A binder for this site on a DUF3861 domain-containing protein from Gammaproteobacteria faced a chemically mixed surface. Methionines and other nonpolar residues lay among many lysines and arginines, beside a loop bearing both kinds of charge. The problem was to cover greasy surface without stranding charged groups away from water. All structures and binding effects described here were computed, and however plausible, none was measured.

Target sequence: MQSETNQVKTGKSKGFRVIIEPIDAVGEMADQRLEFEVEDRENVFATVENIKAHTELDAQSATQLAVGLRILGPMMMQQRKHPLFVNFMPHFKDFMLNLKSTVKRGLGK

Starting minibinder, 76 residues: GPSVAEVEALIEKIPEEYQDEVYRLWMTMGTLEDLKRLVKLINKNKGDEDKVNEIFDKLHNSIDIDEMLEVLEAEQ

Predicted structure:
Amino acid sequence: MQSETNQVKTGKSKGFRVIIEPIDAVGEMADQRLEFEVEDRENVFATVENIKAHTELDAQSATQLAVGLRILGPMMMQQRKHPLFVNFMPHFKDFMLNLKSTVKRGLGK
Amino acid sequence: GPSVAEVEALIEKIPEEYQDEVYRLWMTMGTLEDLKRLVKLINKNKGDEDKVNEIFDKLHNSIDIDEMLEVLEAEQ
């Protein structure tokens, strides 16, 4: 018997694996696959659920946003001085603060 | 808001191995004062990697970063 107090610690990981495969692929495209790993201190699955629950985005858009941010954000932050990113970083921060505020309003604070 | 130079000057005060995570947290902070609080907290604990990682985990998972900073500061 298992109970809600079974105290199986919720699993943790160092990040997640991204796998991209073509949709409804035929011919040579059917063998195309991209795979890479993302190190992430934050729980991407929790991020997906928070955005789905508290932003009024539909489930697919919320998932795309959450996953995209967990892939793109840390990479840009690690290279924040790179010419591609340096002038964008303050704007990215504004976006992230607005997202955080939006999620907090959805939680009732 | 705070300039890129001001933010980077604060971040350079902590060990290089922690700078990227502090910058990630900065992306969720509203004020330079909060960043100053975090830098002080990390420097106070920098000799204990497990403790620093615990601090980062708590802040990354917090709903209210100001309240979590207050809790962590009180534990010092």

In the first trial, after the swap D20->N in its second helix, the binder was predicted to hold the target about as tightly as the starting design did. The salt bridge to target R80 became a hydrogen bond, and the asparagine also rested against target Q78, which may have offset the lost charge. The swap was not kept.

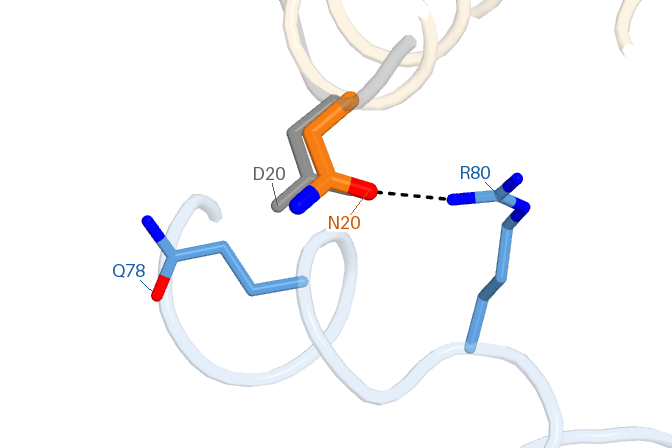
Binder swap D20->N, with the old side chain in gray, the new one in orange, and target Q78 and R80 in blue. Throughout, dashed lines are the polar contacts of just the one model drawn; only those that persist from model to model count as bonds in the text.

Predicted affinity was maintained following D64->P, in a binder loop. Neither aspartate nor proline made lasting contact with the target, and the start remained the best design so far.

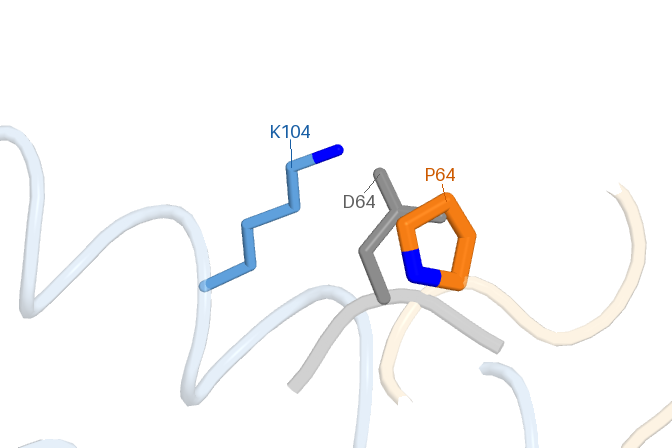
Binder swap D64->P, shown with target K104.

E8->K, in the first helix, made for an essentially unchanged binder in the prediction. The glutamate had lain against target R80 and K81, pairing with R80; the lysine found no steady partner, and binder E12 lost its salt bridge to target K81. New hydrogen bonds from binder N61 to the backbone of target R41 and N43 may have compensated. The binder kept E8.

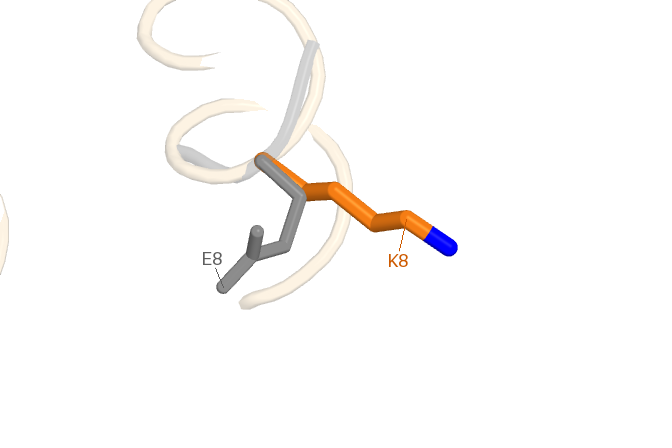
Binder swap E8->K, with the old binder laid onto the new pose and no target residue near enough to draw.

The next trial combined Y23->V with D57->P, and the computed verdict was a loss. Valine still touched target M77 and R80 but fell short of M89, which the tyrosine had reached. Proline gave up the aspartate's salt bridge to target R41 and may also have strained the binder's fourth helix. Either swap could have been responsible, and neither was kept.

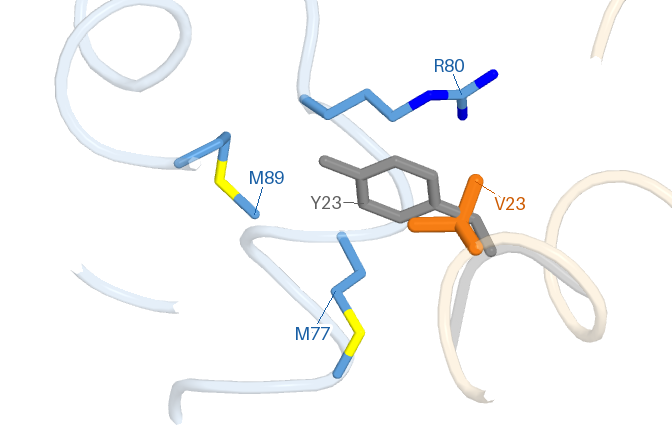
Binder swap Y23->V, shown with target M77, R80 and M89.

After Y23->F and R24->E, both in the second helix, the binder was predicted to grip more tightly than the start. Phenylalanine preserved the tyrosine's contacts with target M77, R80 and M89. The arginine had only leaned on target M77, whereas the glutamate also touched target P74 and formed a salt bridge with target R70. Trading a positive charge for a negative one near that arginine was a plausible source of the gain, although the swaps were not tested separately. Both were carried forward in the new best design so far.

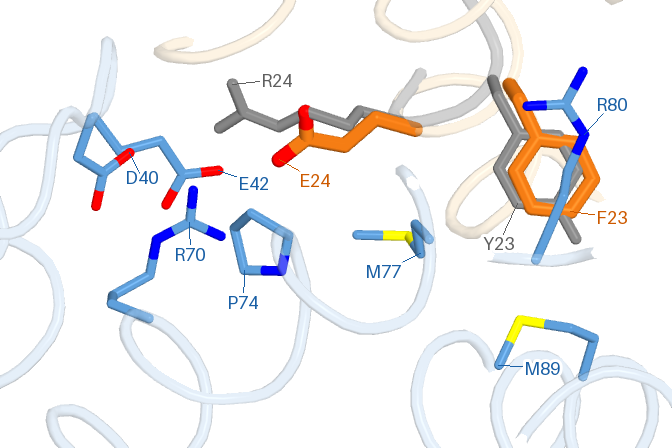
Binder swaps Y23->F and R24->E, shown with target D40, E42, R70, P74, M77, R80 and M89.

With that design as reference, modelled affinity held steady following D64->E. Binder D64 had by now paired with target K104, and the longer acid preserved the salt bridge, which probably explained the tolerance. The aspartate stayed.

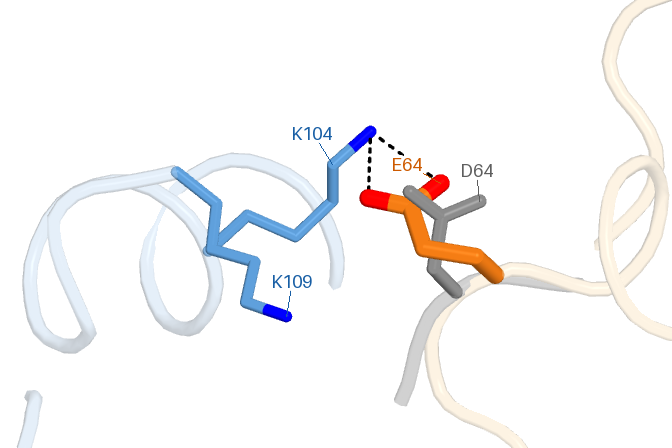
Binder swap D64->E, shown with target K104 and K109.

E8->R made for a far worse predicted binder. The salt bridge to target R80 and the contact with target K81 vanished, the arginine found no lasting partner, and the binder sat differently on the target. Repulsion from this basic patch may have contributed, but charge alone was an incomplete explanation, since lysine had been tolerated here in the starting design. The swap was dropped.

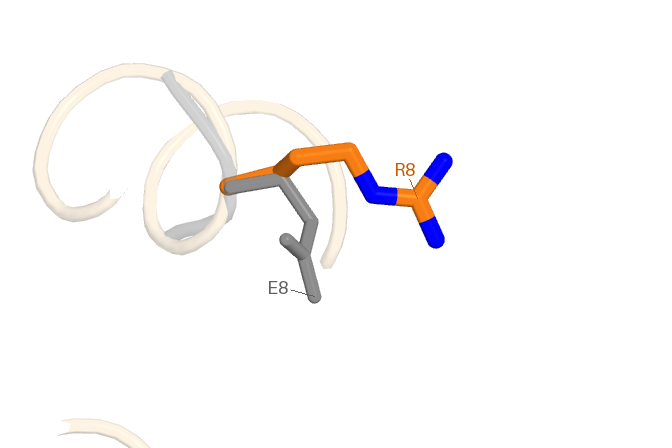
Binder swap E8->R, with the old binder superimposed on the new pose and no target residue close enough to show.

For W26->H, in the second helix, the computed verdict was a loss. Tryptophan had lain against target K93 and hydrogen-bonded to it through the backbone. Histidine still touched that lysine, but the backbone bond disappeared, as did another from binder M29. The larger ring may have helped hold this stretch in position, and it was retained.

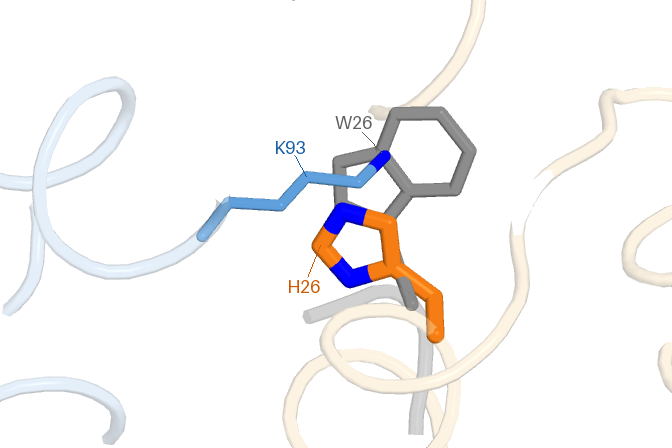
Binder swap W26->H, shown with target K93.

After the loop swap S62->D, the binder was expected to hold on about as tightly as the best design so far. Neither residue engaged the target steadily, and nearby contacts were traded: binder D64 gained a salt bridge to target K109, while binder I63 left target L107. The serine stayed.

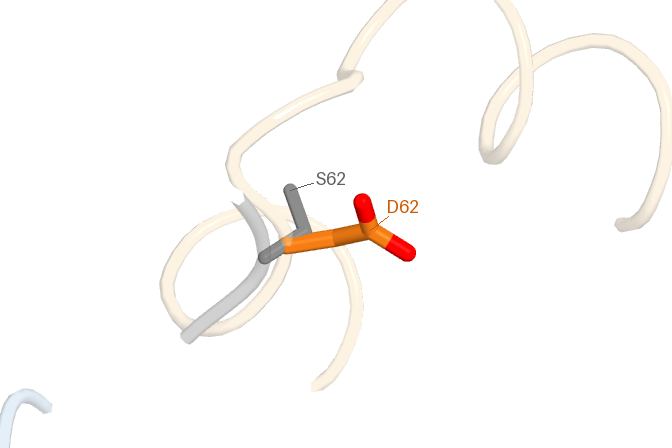
Binder swap S62->D, with no target residue near enough to draw.

Predicted affinity decreased following D20->I. Isoleucine kept the aspartate's contact with target Q78 but could not replace its salt bridge to target R80. Together with the tolerated asparagine, this suggested that the arginine needed a polar partner here, though not necessarily a charged one. The swap was set aside.

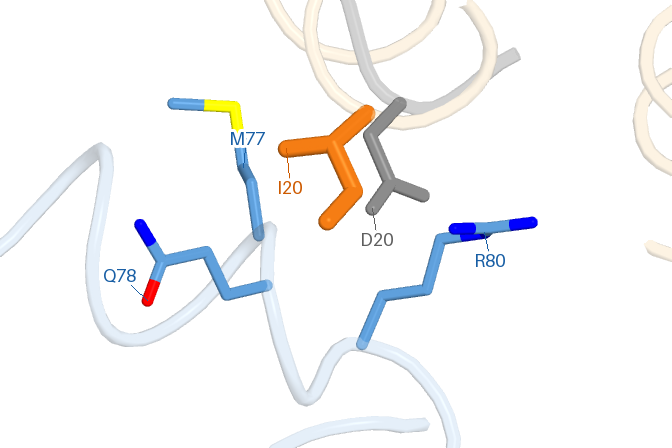
Binder swap D20->I, shown with target M77, Q78 and R80.

E21->D, in the second helix, made for a better binder in the model and was carried forward. Both acids lay against target R41 and formed a salt bridge with it. Elsewhere, binder T28 came to rest on target K100, while binder E24 left target P74 and sat close to the like charges of target D40 and E42. The shorter side chain may have made the same pairing with less loss of freedom, but the contacts did not clearly explain the gain.

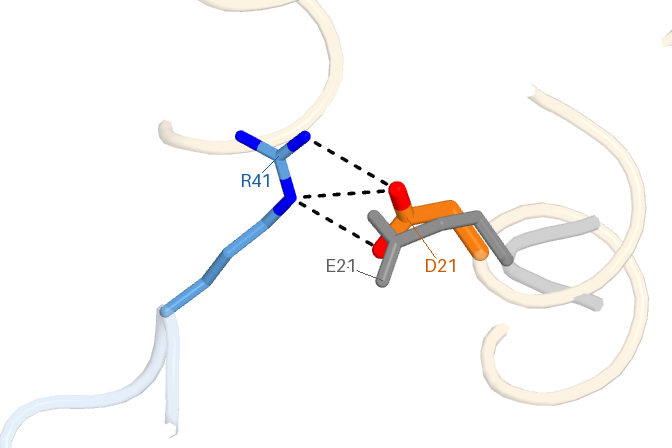
Binder swap E21->D, shown with target R41.

The trial of E24->D returned a predicted loss against this new best design so far. Aspartate still touched target M77 and was no longer close to target D40 and E42, but it lost the salt bridge to target R70. Reaching that arginine apparently mattered more than avoiding the neighboring acids, and the glutamate stayed.

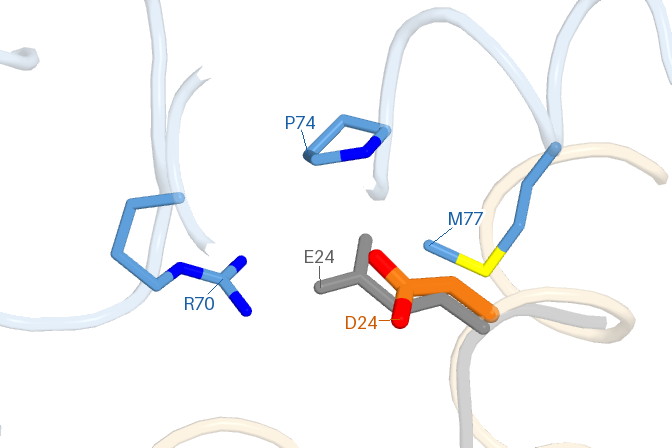
Binder swap E24->D, shown with target R70, P74 and M77.

After F56->L, in the fourth helix, the binder was predicted to hold the target more tightly than the best design so far did. Both side chains rested against target R41, so the contacts offered no explanation; leucine may simply have fitted better beside the arginine. The swap was carried forward.

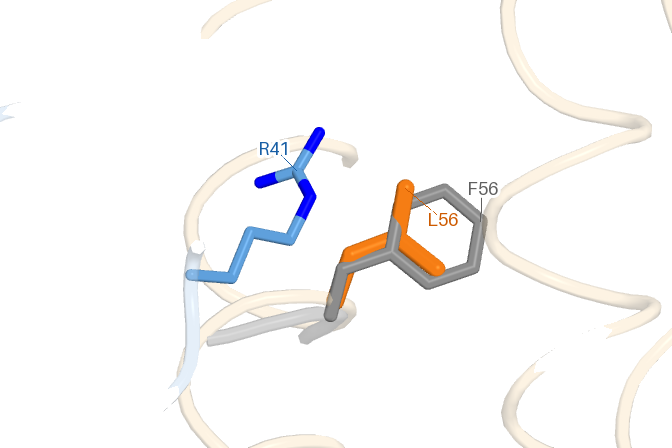
Binder swap F56->L, shown with target R41.

Computed affinity fell following N53->E and D64->M. In the fourth helix, the asparagine's side-chain and backbone hydrogen bonds to target R41 gave way to a salt bridge. In the loop, methionine lay against target K104 and L107 in place of the aspartate's salt bridge to K104, and binder S62 lost a backbone hydrogen bond to target K100. The cost could not be assigned to either swap, and both were dropped.

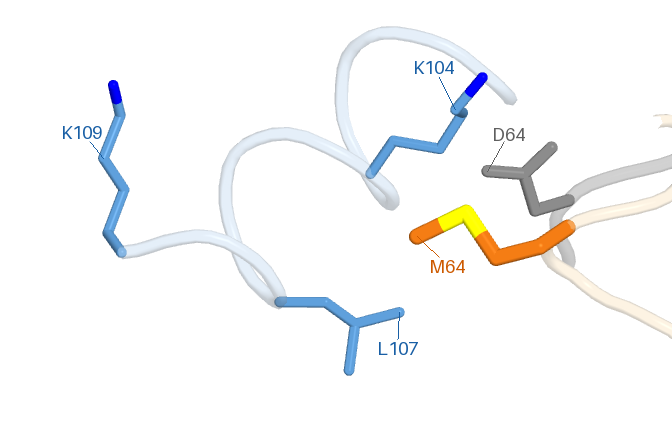
Binder swap D64->M, shown with target K104, L107 and K109.

W26->Q made for a worse predicted binder and was not kept. Glutamine retained the backbone hydrogen bond to target K93 and added one from its side chain, but lacked the tryptophan's packing. The salt bridges from binder D64 and E67 to target K104 and K109 also disappeared. As with histidine, a smaller and more polar residue seemed a poor substitute for the broad indole ring.

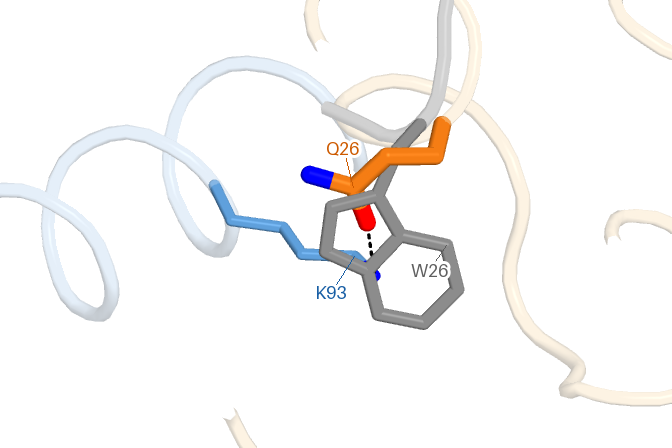
Binder swap W26->Q, shown with target K93.

For F23->L together with D64->P, the computed verdict was a large loss. Leucine touched target M77 and R80 as phenylalanine had, though neighboring binder E24 shifted from target M77 to P74. Proline only grazed target K104 where aspartate had formed a salt bridge, and the links from binder S62 and E67 to target K100 and K109 were lost. Proline had been harmless earlier, but the position had then had no steady partner, so the leucine could not be singled out. Neither swap was kept.

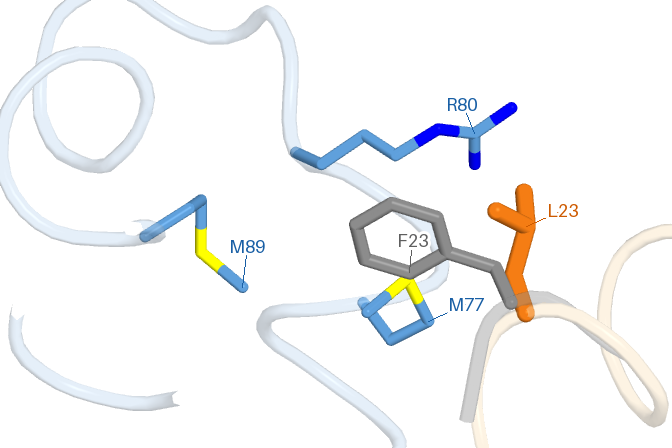
Binder swap F23->L, shown with target M77, R80 and M89.

After M27->D, in the second helix, the binder was predicted to hold on far more loosely than the best design so far. Methionine had nestled among target M77, M89, F92 and K93. With aspartate, the binder adopted another pose, in which this residue made a backbone hydrogen bond to target K104 instead. Burying a short, charged side chain in that largely nonpolar patch was probably too costly, and the swap was dropped.

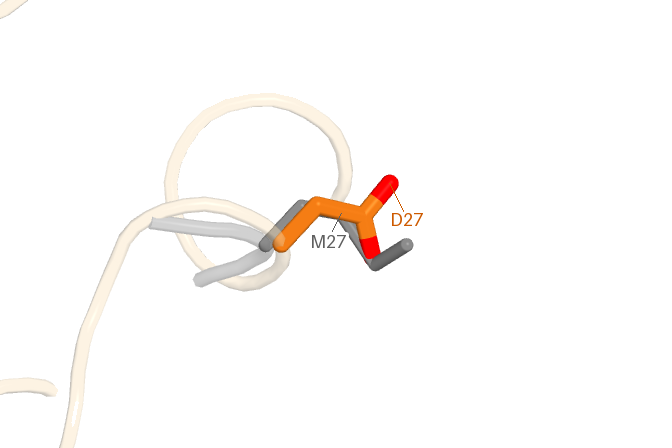
Binder swap M27->D, with the old binder laid onto the new pose and no target residue close enough to draw.

The best design overall carried E21->D, Y23->F, R24->E and F56->L. It was predicted to bind far better than the start, with a confidently modelled interface.

Final sequence: GPSVAEVEALIEKIPEEYQDDVFELWMTMGTLEDLKRLVKLINKNKGDEDKVNEILDKLHNSIDIDEMLEVLEAEQ

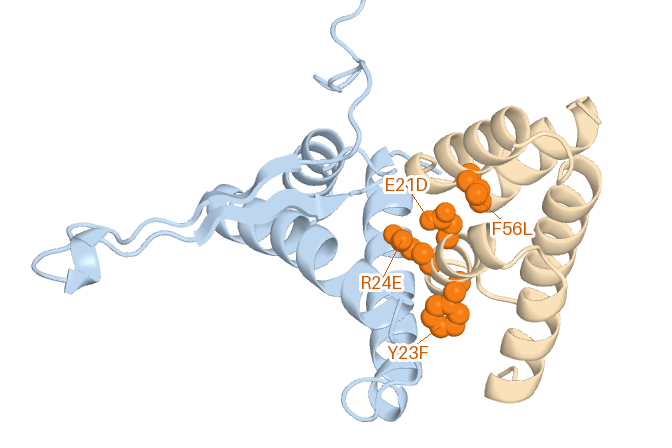
The whole final complex, with the target in pale blue, the binder in pale orange, and the side chains that differ from the start as orange spheres.

Overall, the predictions favored a nonpolar center on the binder's second helix: methionine at 27 against target M77, M89 and F92, tryptophan at 26 along target K93, and probably an aromatic ring at 23, although smaller residues there were tried only alongside other swaps. Around it they favored acids of suitable length facing the target's arginines, with glutamate at binder 24 for R70, aspartate at binder 21 for R41, and glutamate at binder 8 plus aspartate or a similar polar residue at binder 20 for R80.

On the fourth helix, leucine was preferred to phenylalanine at 56, where it joined binder N53 and D57 around target R41, and either acid served at loop position 64 opposite target K104. The predictions weighed most heavily against aspartate at binder 27, arginine at 8, and leucine at 23 combined with proline at 64. They also disfavored smaller polar residues at 26, a shortened acid at 24, isoleucine at 20, and the other paired swaps that removed the acid at 57 or 64.